# Side-chain substitutions in a minibinder against an SRPBCC domain protein

Target, an SRPBCC domain-containing protein from Planctomycetia: MVSGTKPQNSFETSVIERVVEIDAPIEFAFAAILDQLGRDCEMPGGKAFPMHLETWPGGRWFRDLGDNTGHLWGHVQVIKPPTLIEITGPLMMSYAAINHLSYRLSKEGMASKLIFRHQAAGLLNTEHLDGLSLGWEYWIDRVRKLATVKAKDAS

Starting binder, a 90-residue minibinder: GDDDEEVEKVKKKLKSLIYLLENFNDDDDKEDAKQVIQKVVEMVLKNIEENNDEKDINKAISLLLFVAWVVVMDAGDDELYQELLKILLN

Folding the sequences together gives this model.
């Protein structure tokens, strides 16, 4: 297994934050977040990448590859529909790091405001984090699109 | 200029990756990993053809390496990851 180019020797921290507008009511935005995190997850480039997300405190967020094989990305720390889900865990990092993800929604008239935050700490790999930052942009844009479709289909 | 030459080198690398993925082992249990990586390579190549800024190109390469890492963690295919690294980092 090769993780990258150089060994990690020091404790580091990282924060990624995105604030976006979602042209959909908050209930549809929250449902889109759960779908993107779970069965409708898609990698950059458009290929499906389904995850399992158990939507309760302590619920797992993971890849189930069958035959008792898989990759735990984390656990639900907080869930308060339709305004908040927080997840903690290693994500795909399979090394000594811990992460906290927060999806916070608020109403903005008939639309929604999403504040997304990813905090990481540990023996971080900056090349992986640089790529993941772009991955979050892709996945947040997908949430916006899914939410708009859900709202349109309901009207 | 030097930016244009760097862009063309990256484009050649990405086209080589597409060829590698199309011809890399015929094992069906690795097909999903290849498709994930191929789609990201195609997306990155399209973006580079639309934007020659070196910083944006480096970000696109970082995204590709991140996606490849995720796929390796799922499939356990270190050989594919090593071939990708050889092409991208040479």
């Amino acid at each position: 297994m090769v993780s990258g180019t150089k060994p990690q020797n020091s404790f580091e921290t990282s924060v990624i934050e995105r604030v976006v507008e979602i042209d959909a009511p908050i209930e549809f935005a929250f449902a889109a977040i759960l779908d993107q995190l779970g069965r409708d997850c898609e990698m950059p480039g458009g290929k499906a990448f389904p995850m399992h997300l158990e939507t309760w405190p302590g619920g797992r967020w993971f890849r189930d590859l069958g035959d008792n094989t898989g990759h735990l990305w984390g656990h639900v720390q907080v869930i308060k529909p339709p305004t908040l889900i927080e997840i903690t865990g290693p994500l795909m990092m399979s090394y000594a790091a811990i992460n906290h993800l927060s999806y916070r929604l608020s109403k903005e008239g008939m639309a929604s405001k999403l504040i997304f935050r990813h905090q990481a700490a540990g023996l971080l790999n900056t090349e992986h984090l640089d790529g993941l930052s772009l991955g979050w942009e892709y996945w947040i844009d997908r949430v916006r699109k899914l939410a708009t479709v859900k709202a349109k289909d309901a009207s | 200029g030097d930016d244009d030459e760097e862009v063309e080198k990256v484009k050649k690398k990405l086209k080589s990756l597409i060829y590698l993925l199309e011809n890399f082992n015929d094992d069906d249990d690795k097909e999903d990993a290849k498709q994930v990586i191929q789609k990201v390579v195609e997306m990155v190549l399209k973006n580079i053809e639309e934007n020659n800024d070196e910083k944006d190109i480096n970000k696109a390469i970082s995204l590709l390496l991140f996606v490849a890492w995720v796929v390796v963690m799922d499939a356990g295919d270190d050989e594919l990851y090593q071939e990708l690294l050889k092409i991208l980092l040479n």

The binder's second and third helices lie against a mixed surface. On the target, a loop bearing Met43, Pro44, Lys47 and Phe49 adjoins Met92, a helical stretch from His128 to Trp139, and strand residues Arg63 and Leu65. The binder's fourth helix reaches the target's N-terminus.

All structures and outcomes here are model predictions rather than experimental results. Each design is built on the baseline, the best design up to that point, and compared with it. Substituted residues always belong to the binder.

## Val67Ile and Gln82Met

The first design has isoleucine in place of Val67, which rests on target Met43 and Pro44, and methionine in place of Gln82, which touches target Val2. What the pair produces is weaker predicted binding. No reliable pose emerges, so the cause is unclear, and the starting binder remains the baseline.

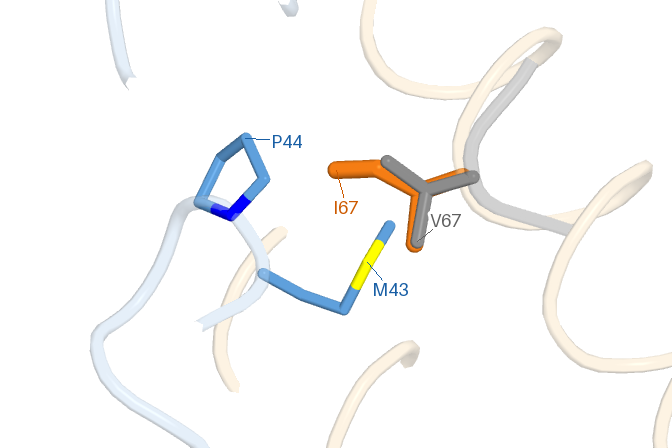
Isoleucine in place of Val67 near target Met43 and Pro44, with the old side chain gray, the new one orange and target residues blue. The close-ups each come from a single predicted structure, whose polar contacts are dashed; only those that persist from model to model count as bonds in the text.

## Val36Ala and Leu63Phe

Alanine goes in place of Val36, which contacts target Met43 and Lys47, and phenylalanine in place of Leu63, which contacts target Pro44 and Leu134. Introduce both and the model shows a decline in binding. The pose is uncertain; either lost packing or crowding by the ring could be responsible.

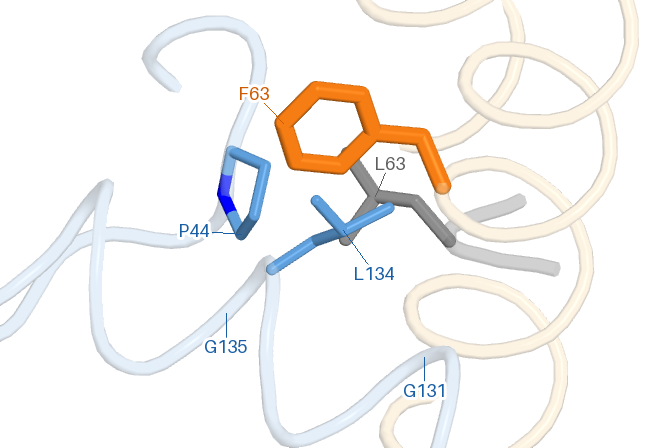
Phenylalanine in place of Leu63, with target Pro44, Gly131, Leu134 and Gly135.

## Val67Ala and Asp78Gln

This design puts alanine in place of Val67, beside target Met43 and Pro44, and glutamine in place of Asp78, which touches target Met1 and hydrogen-bonds to the Val2 backbone. The variant should bind about as well as the baseline, which is retained. Ala67 only grazes target Met43 and Gln78 makes no lasting contact, suggesting that the original contacts are dispensable here.

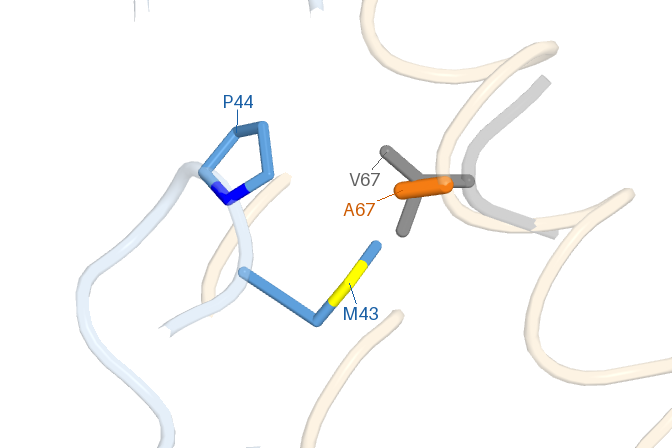
Alanine in place of Val67, with target Met43 and Pro44.

## Leu63Phe and Val70Leu

Phenylalanine in place of Leu63, next to target Pro44 and Leu134, accompanies leucine in place of Val70, which nestles among target Met43, Phe49, Trp73 and Met92. Together they produce weaker predicted binding. Both side chains grow and may overfill their sites, although no dependable pose supports this.

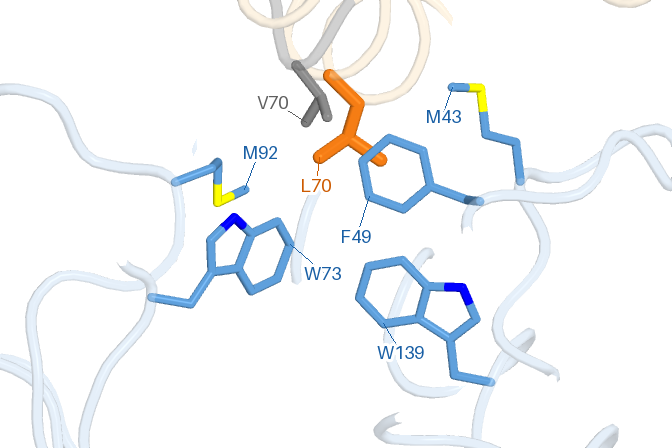
Leucine in place of Val70, with target Met43, Phe49, Trp73, Met92 and Trp139.

## Lys39Arg and Tyr81Asn

Arginine stands in place of Lys39, which lies on target Gly45, and asparagine in place of Tyr81, which brushes target Ser3. These substitutions bring a predicted decline in binding. The model cannot place this binder confidently, and the modest original contacts do not explain why.

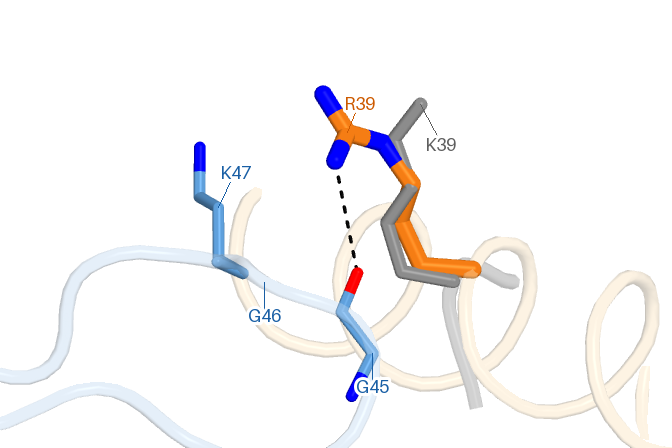
Arginine in place of Lys39, with target Gly45, Gly46 and Lys47.

## Phe66Trp and Leu89Phe

Here tryptophan goes in place of Phe66, which sits against target Met92, Gly131, Leu132 and Trp139, and phenylalanine in place of Leu89, which has no stable target contact. The variant should bind more tightly than the baseline, and replaces it.

Trp66 keeps those partners and adds target Met43, Pro44, His128 and Gly135, while binder Val71 gains target Phe49. Glycines leave room on a helix face, and the larger indole plausibly fills it. Phe89 stays off the target, but its contribution is not tested separately.

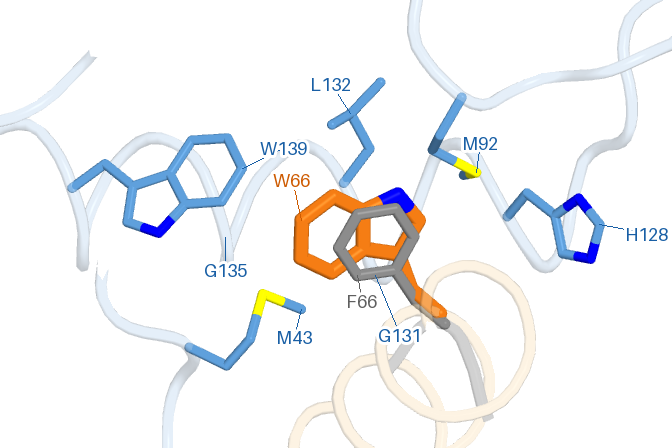
Tryptophan in place of Phe66, with target Met43, Met92, His128, Gly131, Leu132, Gly135 and Trp139.

## Met43Tyr, Trp69Arg, Asp74Glu and Leu85Tyr

Tyrosine goes in place of binder Met43, which touches target Pro44 and Gly45, and arginine in place of Trp69, which contacts target Tyr95 and His128 and hydrogen-bonds to the Met93 backbone. Glutamate goes in place of Asp74, the salt-bridge partner of target Arg63, and tyrosine in place of Leu85, which lacks a persistent contact. What these produce is tighter predicted binding, and all four enter the baseline.

Tyr43 additionally reaches target Tyr138, and Tyr85 hydrogen-bonds to target Glu127 and the Gly4 backbone. Glu74 preserves the salt bridge and packing against target Phe49 and Leu65, whereas Arg69 retains only target His128. The tyrosines may usefully extend the interface, though no single substitution can be credited.

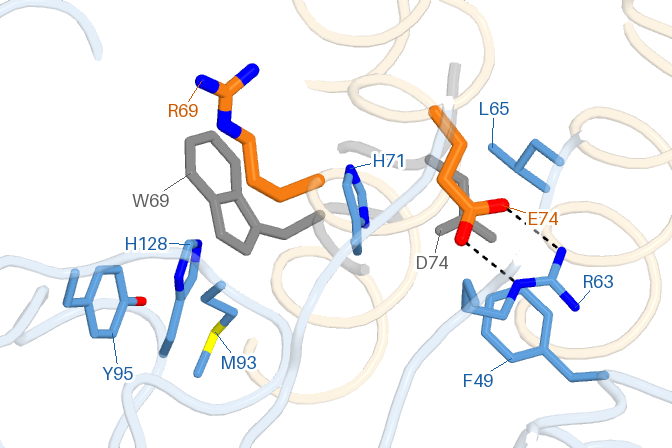
Glutamate in place of Asp74 and arginine in place of Trp69, with target Phe49, Arg63, Leu65, Met93, Tyr95 and His128.

## Ala60Val and Tyr85Phe

Valine in place of Ala60, which skims target Leu134, is paired with phenylalanine in place of Tyr85, the hydrogen-bond partner of target Gly4 and Glu127. Introduce them and predicted binding declines. Val60 adds little contact, and Phe85 loses both hydrogen bonds, making the missing hydroxyl the likelier cause.

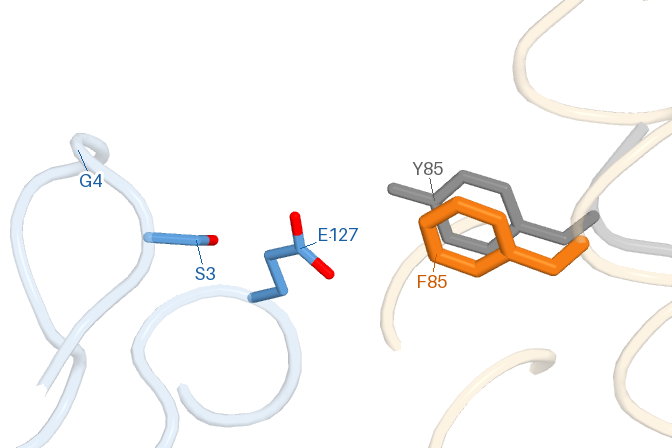
Phenylalanine in place of Tyr85, with target Ser3, Gly4 and Glu127.

## Lys39Glu, Leu63Met, Glu74Asp and Tyr85Leu

Glutamate goes in place of Lys39 (on target Gly45 and Lys47), methionine in place of Leu63 (on target Pro44, Gly131 and Leu134), aspartate in place of Glu74 (paired with target Arg63), and leucine in place of Tyr85 (bonded to target Gly4 and Glu127). This variant should bind far less tightly than the baseline.

Glu39 hydrogen-bonds to the target Lys47 backbone, Met63 keeps the same neighbours, and Asp74 retains the salt bridge. However, Leu85 leaves the target and binder Ser62 loses hydrogen bonds to the target backbone, suggesting a looser hold on the target helix.

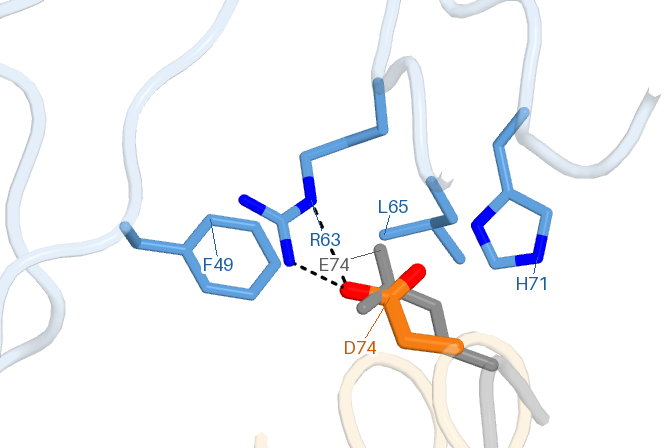
Aspartate in place of Glu74, with target Phe49, Arg63, Leu65 and His71.

## Leu63Val and Tyr85Leu

This design has valine in place of Leu63, between target Pro44 and Leu134, and leucine in place of Tyr85, beside target Gly4 and Glu127. The result is much weaker predicted binding. No convincing pose is found, but valine has less reach and leucine cannot supply tyrosine's hydrogen bonds, so both may contribute.

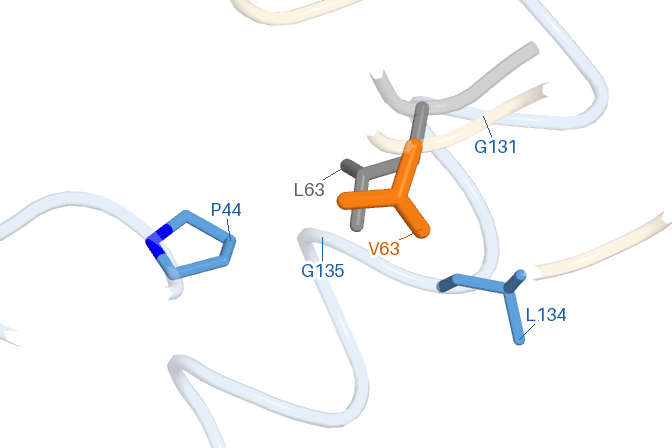
Valine in place of Leu63, with target Pro44, Gly131, Leu134 and Gly135.

## Lys39Met, Tyr43Ile, Glu74Lys and Tyr81His

Methionine goes in place of Lys39 (on target Gly45 and Lys47), isoleucine in place of Tyr43 (on target Pro44, Gly45 and Tyr138), lysine in place of Glu74 (paired with target Arg63), and histidine in place of Tyr81 (grazing target His128). Introduce all four and predicted binding falls steeply. The pose is unresolved, though a positive charge facing target Arg63 is a plausible liability.

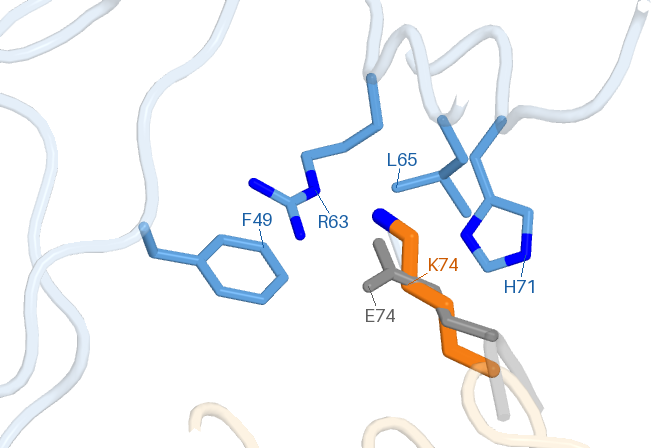
Lysine in place of Glu74, laid onto the earlier design's pose, with target Phe49, Arg63, Leu65 and His71.

## Glu74Tyr and Tyr81Val

Tyrosine in place of Glu74, the partner of target Arg63, comes with valine in place of Tyr81, which lightly touches target His128. The variant should bind much less tightly than the baseline. Its placement is uncertain, but a neutral ring cannot form the salt bridge, which may account for part of the loss.

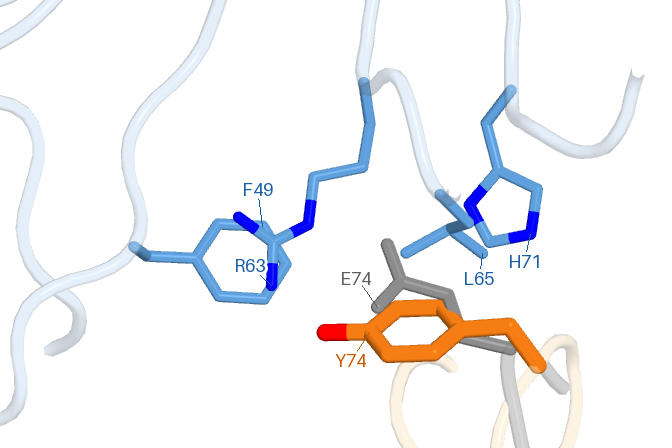
Tyrosine in place of Glu74, with target Phe49, Arg63, Leu65 and His71.

## Lys34Arg and Ala60Gln

Arginine goes in place of Lys34, which has no regular target contact, and glutamine in place of Ala60, which just reaches target Leu134. What this produces is tighter predicted binding, and the design becomes the baseline.

Arg34 remains off the target, while Gln60 lies against target Leu134. Binder Val40, Lys59 and Trp66 regain target Pro44, Leu134 and Gly135, respectively. Glutamine's longer chain may cover the leucine better than alanine or valine, although an indirect effect of Arg34 is possible.

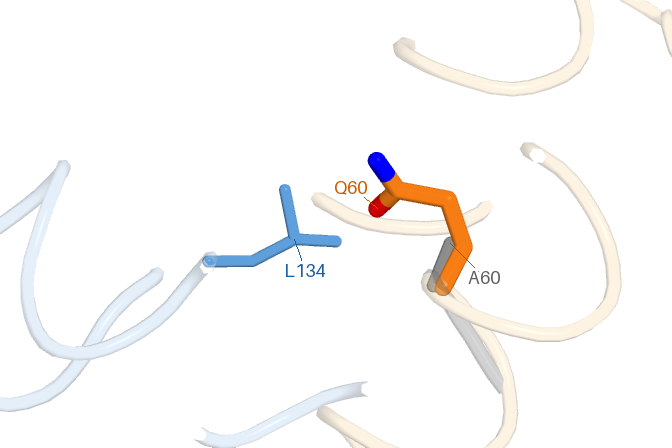
Glutamine in place of Ala60, with target Leu134.

## Lys59Asp and Tyr85Phe

Aspartate stands in place of Lys59, which contacts target Asp130 and Leu134, and phenylalanine in place of Tyr85, which hydrogen-bonds to target Glu127. With both, the model shows a decline in binding. Asp59 brings like charge close to target Asp130, Phe85 trades target Glu127 for Gly4, and binder Trp66 loses target Met43 and Gly131. Repulsion and the absent hydroxyl could each matter.

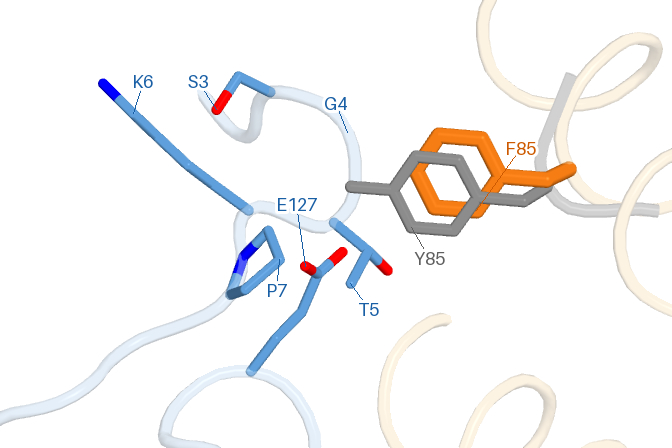
Phenylalanine in place of Tyr85, with target Ser3 through Pro7 and Glu127.

## Val40Ala, Leu65Ala, Met73Gly and Glu74Gln

Alanine goes in place of both Val40 (on target Pro44) and binder Leu65 (skimming target Glu127 and His128), glycine in place of Met73 (on target Ser94), and glutamine in place of Glu74 (paired with target Arg63). The variant should bind far less tightly than the baseline.

The alanines make only faint contact and Gly73 none. Gln74 still touches target Arg63 but loses the salt bridge, along with target Phe49 and Leu65. Thinner packing and lost charge pairing probably combine, and glycine may also destabilize the binder's helix.

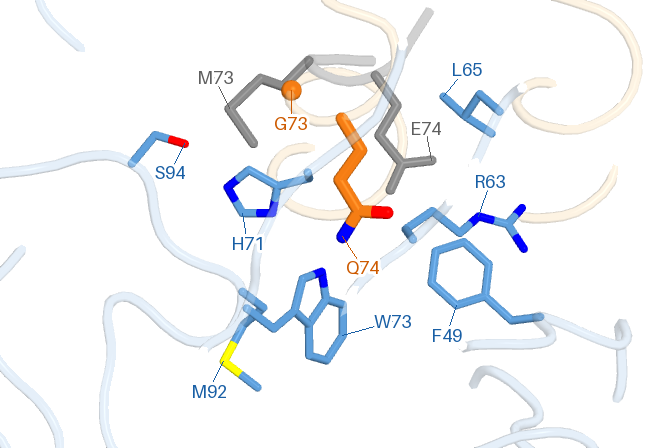
Glutamine in place of Glu74 and glycine in place of Met73, with target Phe49, Arg63, Leu65, Met92 and Ser94.

## Asp32Glu, Val36Phe, Glu74Lys and Tyr85Trp

This design has glutamate in place of Asp32 (brushing target Lys47), phenylalanine in place of Val36 (on target Met43 and Lys47), lysine in place of Glu74 (paired with target Arg63), and tryptophan in place of Tyr85 (bonded to target Glu127). Together they produce much weaker predicted binding.

Glu32 remains peripheral, and Phe36 adds target Ala48 and Phe49. Lys74 abandons target Arg63 for Leu65 and Thr69, while Trp85 touches target Glu127 without a hydrogen bond. The extra packing apparently cannot offset the lost polar interactions.

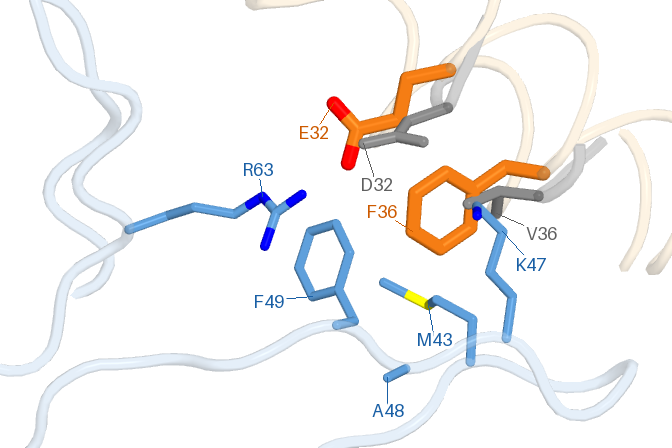
Phenylalanine in place of Val36 and glutamate in place of Asp32, with target Met43, Lys47, Ala48, Phe49 and Arg63.

## Asp32Trp, Leu63Arg, Val70Ala and Glu74Asn

Tryptophan goes in place of Asp32 (near target Lys47), arginine in place of Leu63 (on target Pro44 and Leu134), alanine in place of Val70 (on target Met43, Phe49, Met92 and Met93), and asparagine in place of Glu74 (paired with target Arg63). Introduce these and predicted binding drops sharply. Without a trustworthy pose, charge in a nonpolar site, reduced packing and the missing carboxylate all remain possible causes.

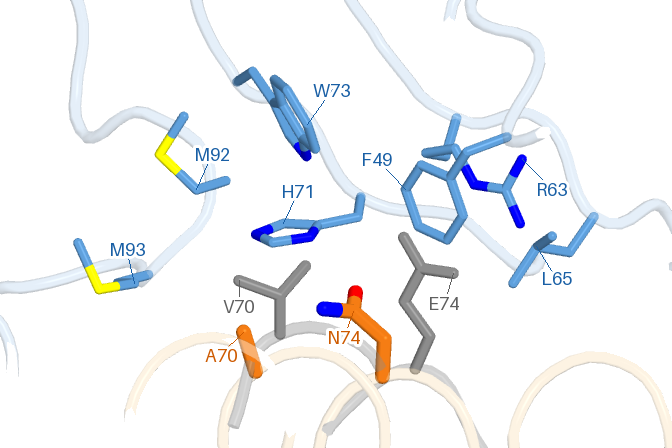
Asparagine in place of Glu74 and alanine in place of Val70, laid onto the earlier design's pose, with target Phe49, Arg63, Leu65, Trp73, Met92 and Met93.

## The final design and the target's preferences

The best design carries Arg34, Tyr43, Gln60, Trp66, Arg69, Glu74, Tyr85 and Phe89. It is predicted to bind far better than the starting binder, with a confidently modelled interface.

Final binder: GDDDEEVEKVKKKLKSLIYLLENFNDDDDKEDARQVIQKVVEYVLKNIEENNDEKDINKQISLLLWVARVVVMEAGDDELYQELYKILFN

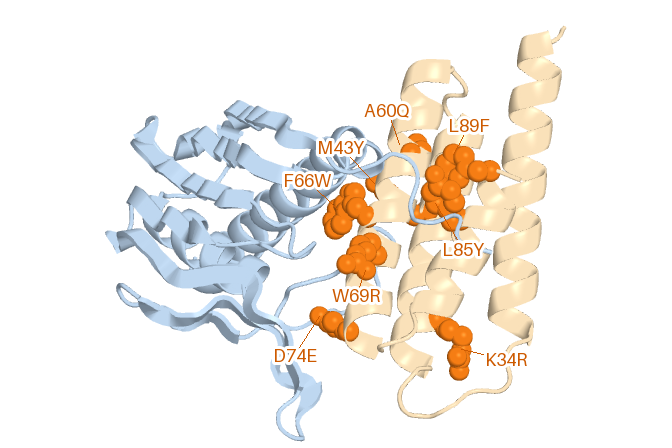
The final complex, with the target pale blue, the binder pale orange and side chains that differ from the start as orange spheres.

The predictions favor a nonpolar centre on the binder's third helix: a large aromatic, Trp66, against target Met92 and the Gly131 to Trp139 stretch, flanked by medium-sized Leu63 and Val70. Around it, they favor an acid at binder position 74 facing target Arg63, and Tyr85 offering its hydroxyl to target Glu127. Binder Tyr43 and Gln60 extend the packing to target Tyr138 and Leu134, and binder Ser62 hydrogen-bonds to the backbone of the target helix.

The predictions disfavor neutral or positive residues at binder position 74, replacements for Tyr85 that lack its hydroxyl, an acid at position 59 beside target Asp130, and departures from Leu63 or Val70. Because every design combines substitutions, these preferences are inferences, strongest where several designs agree.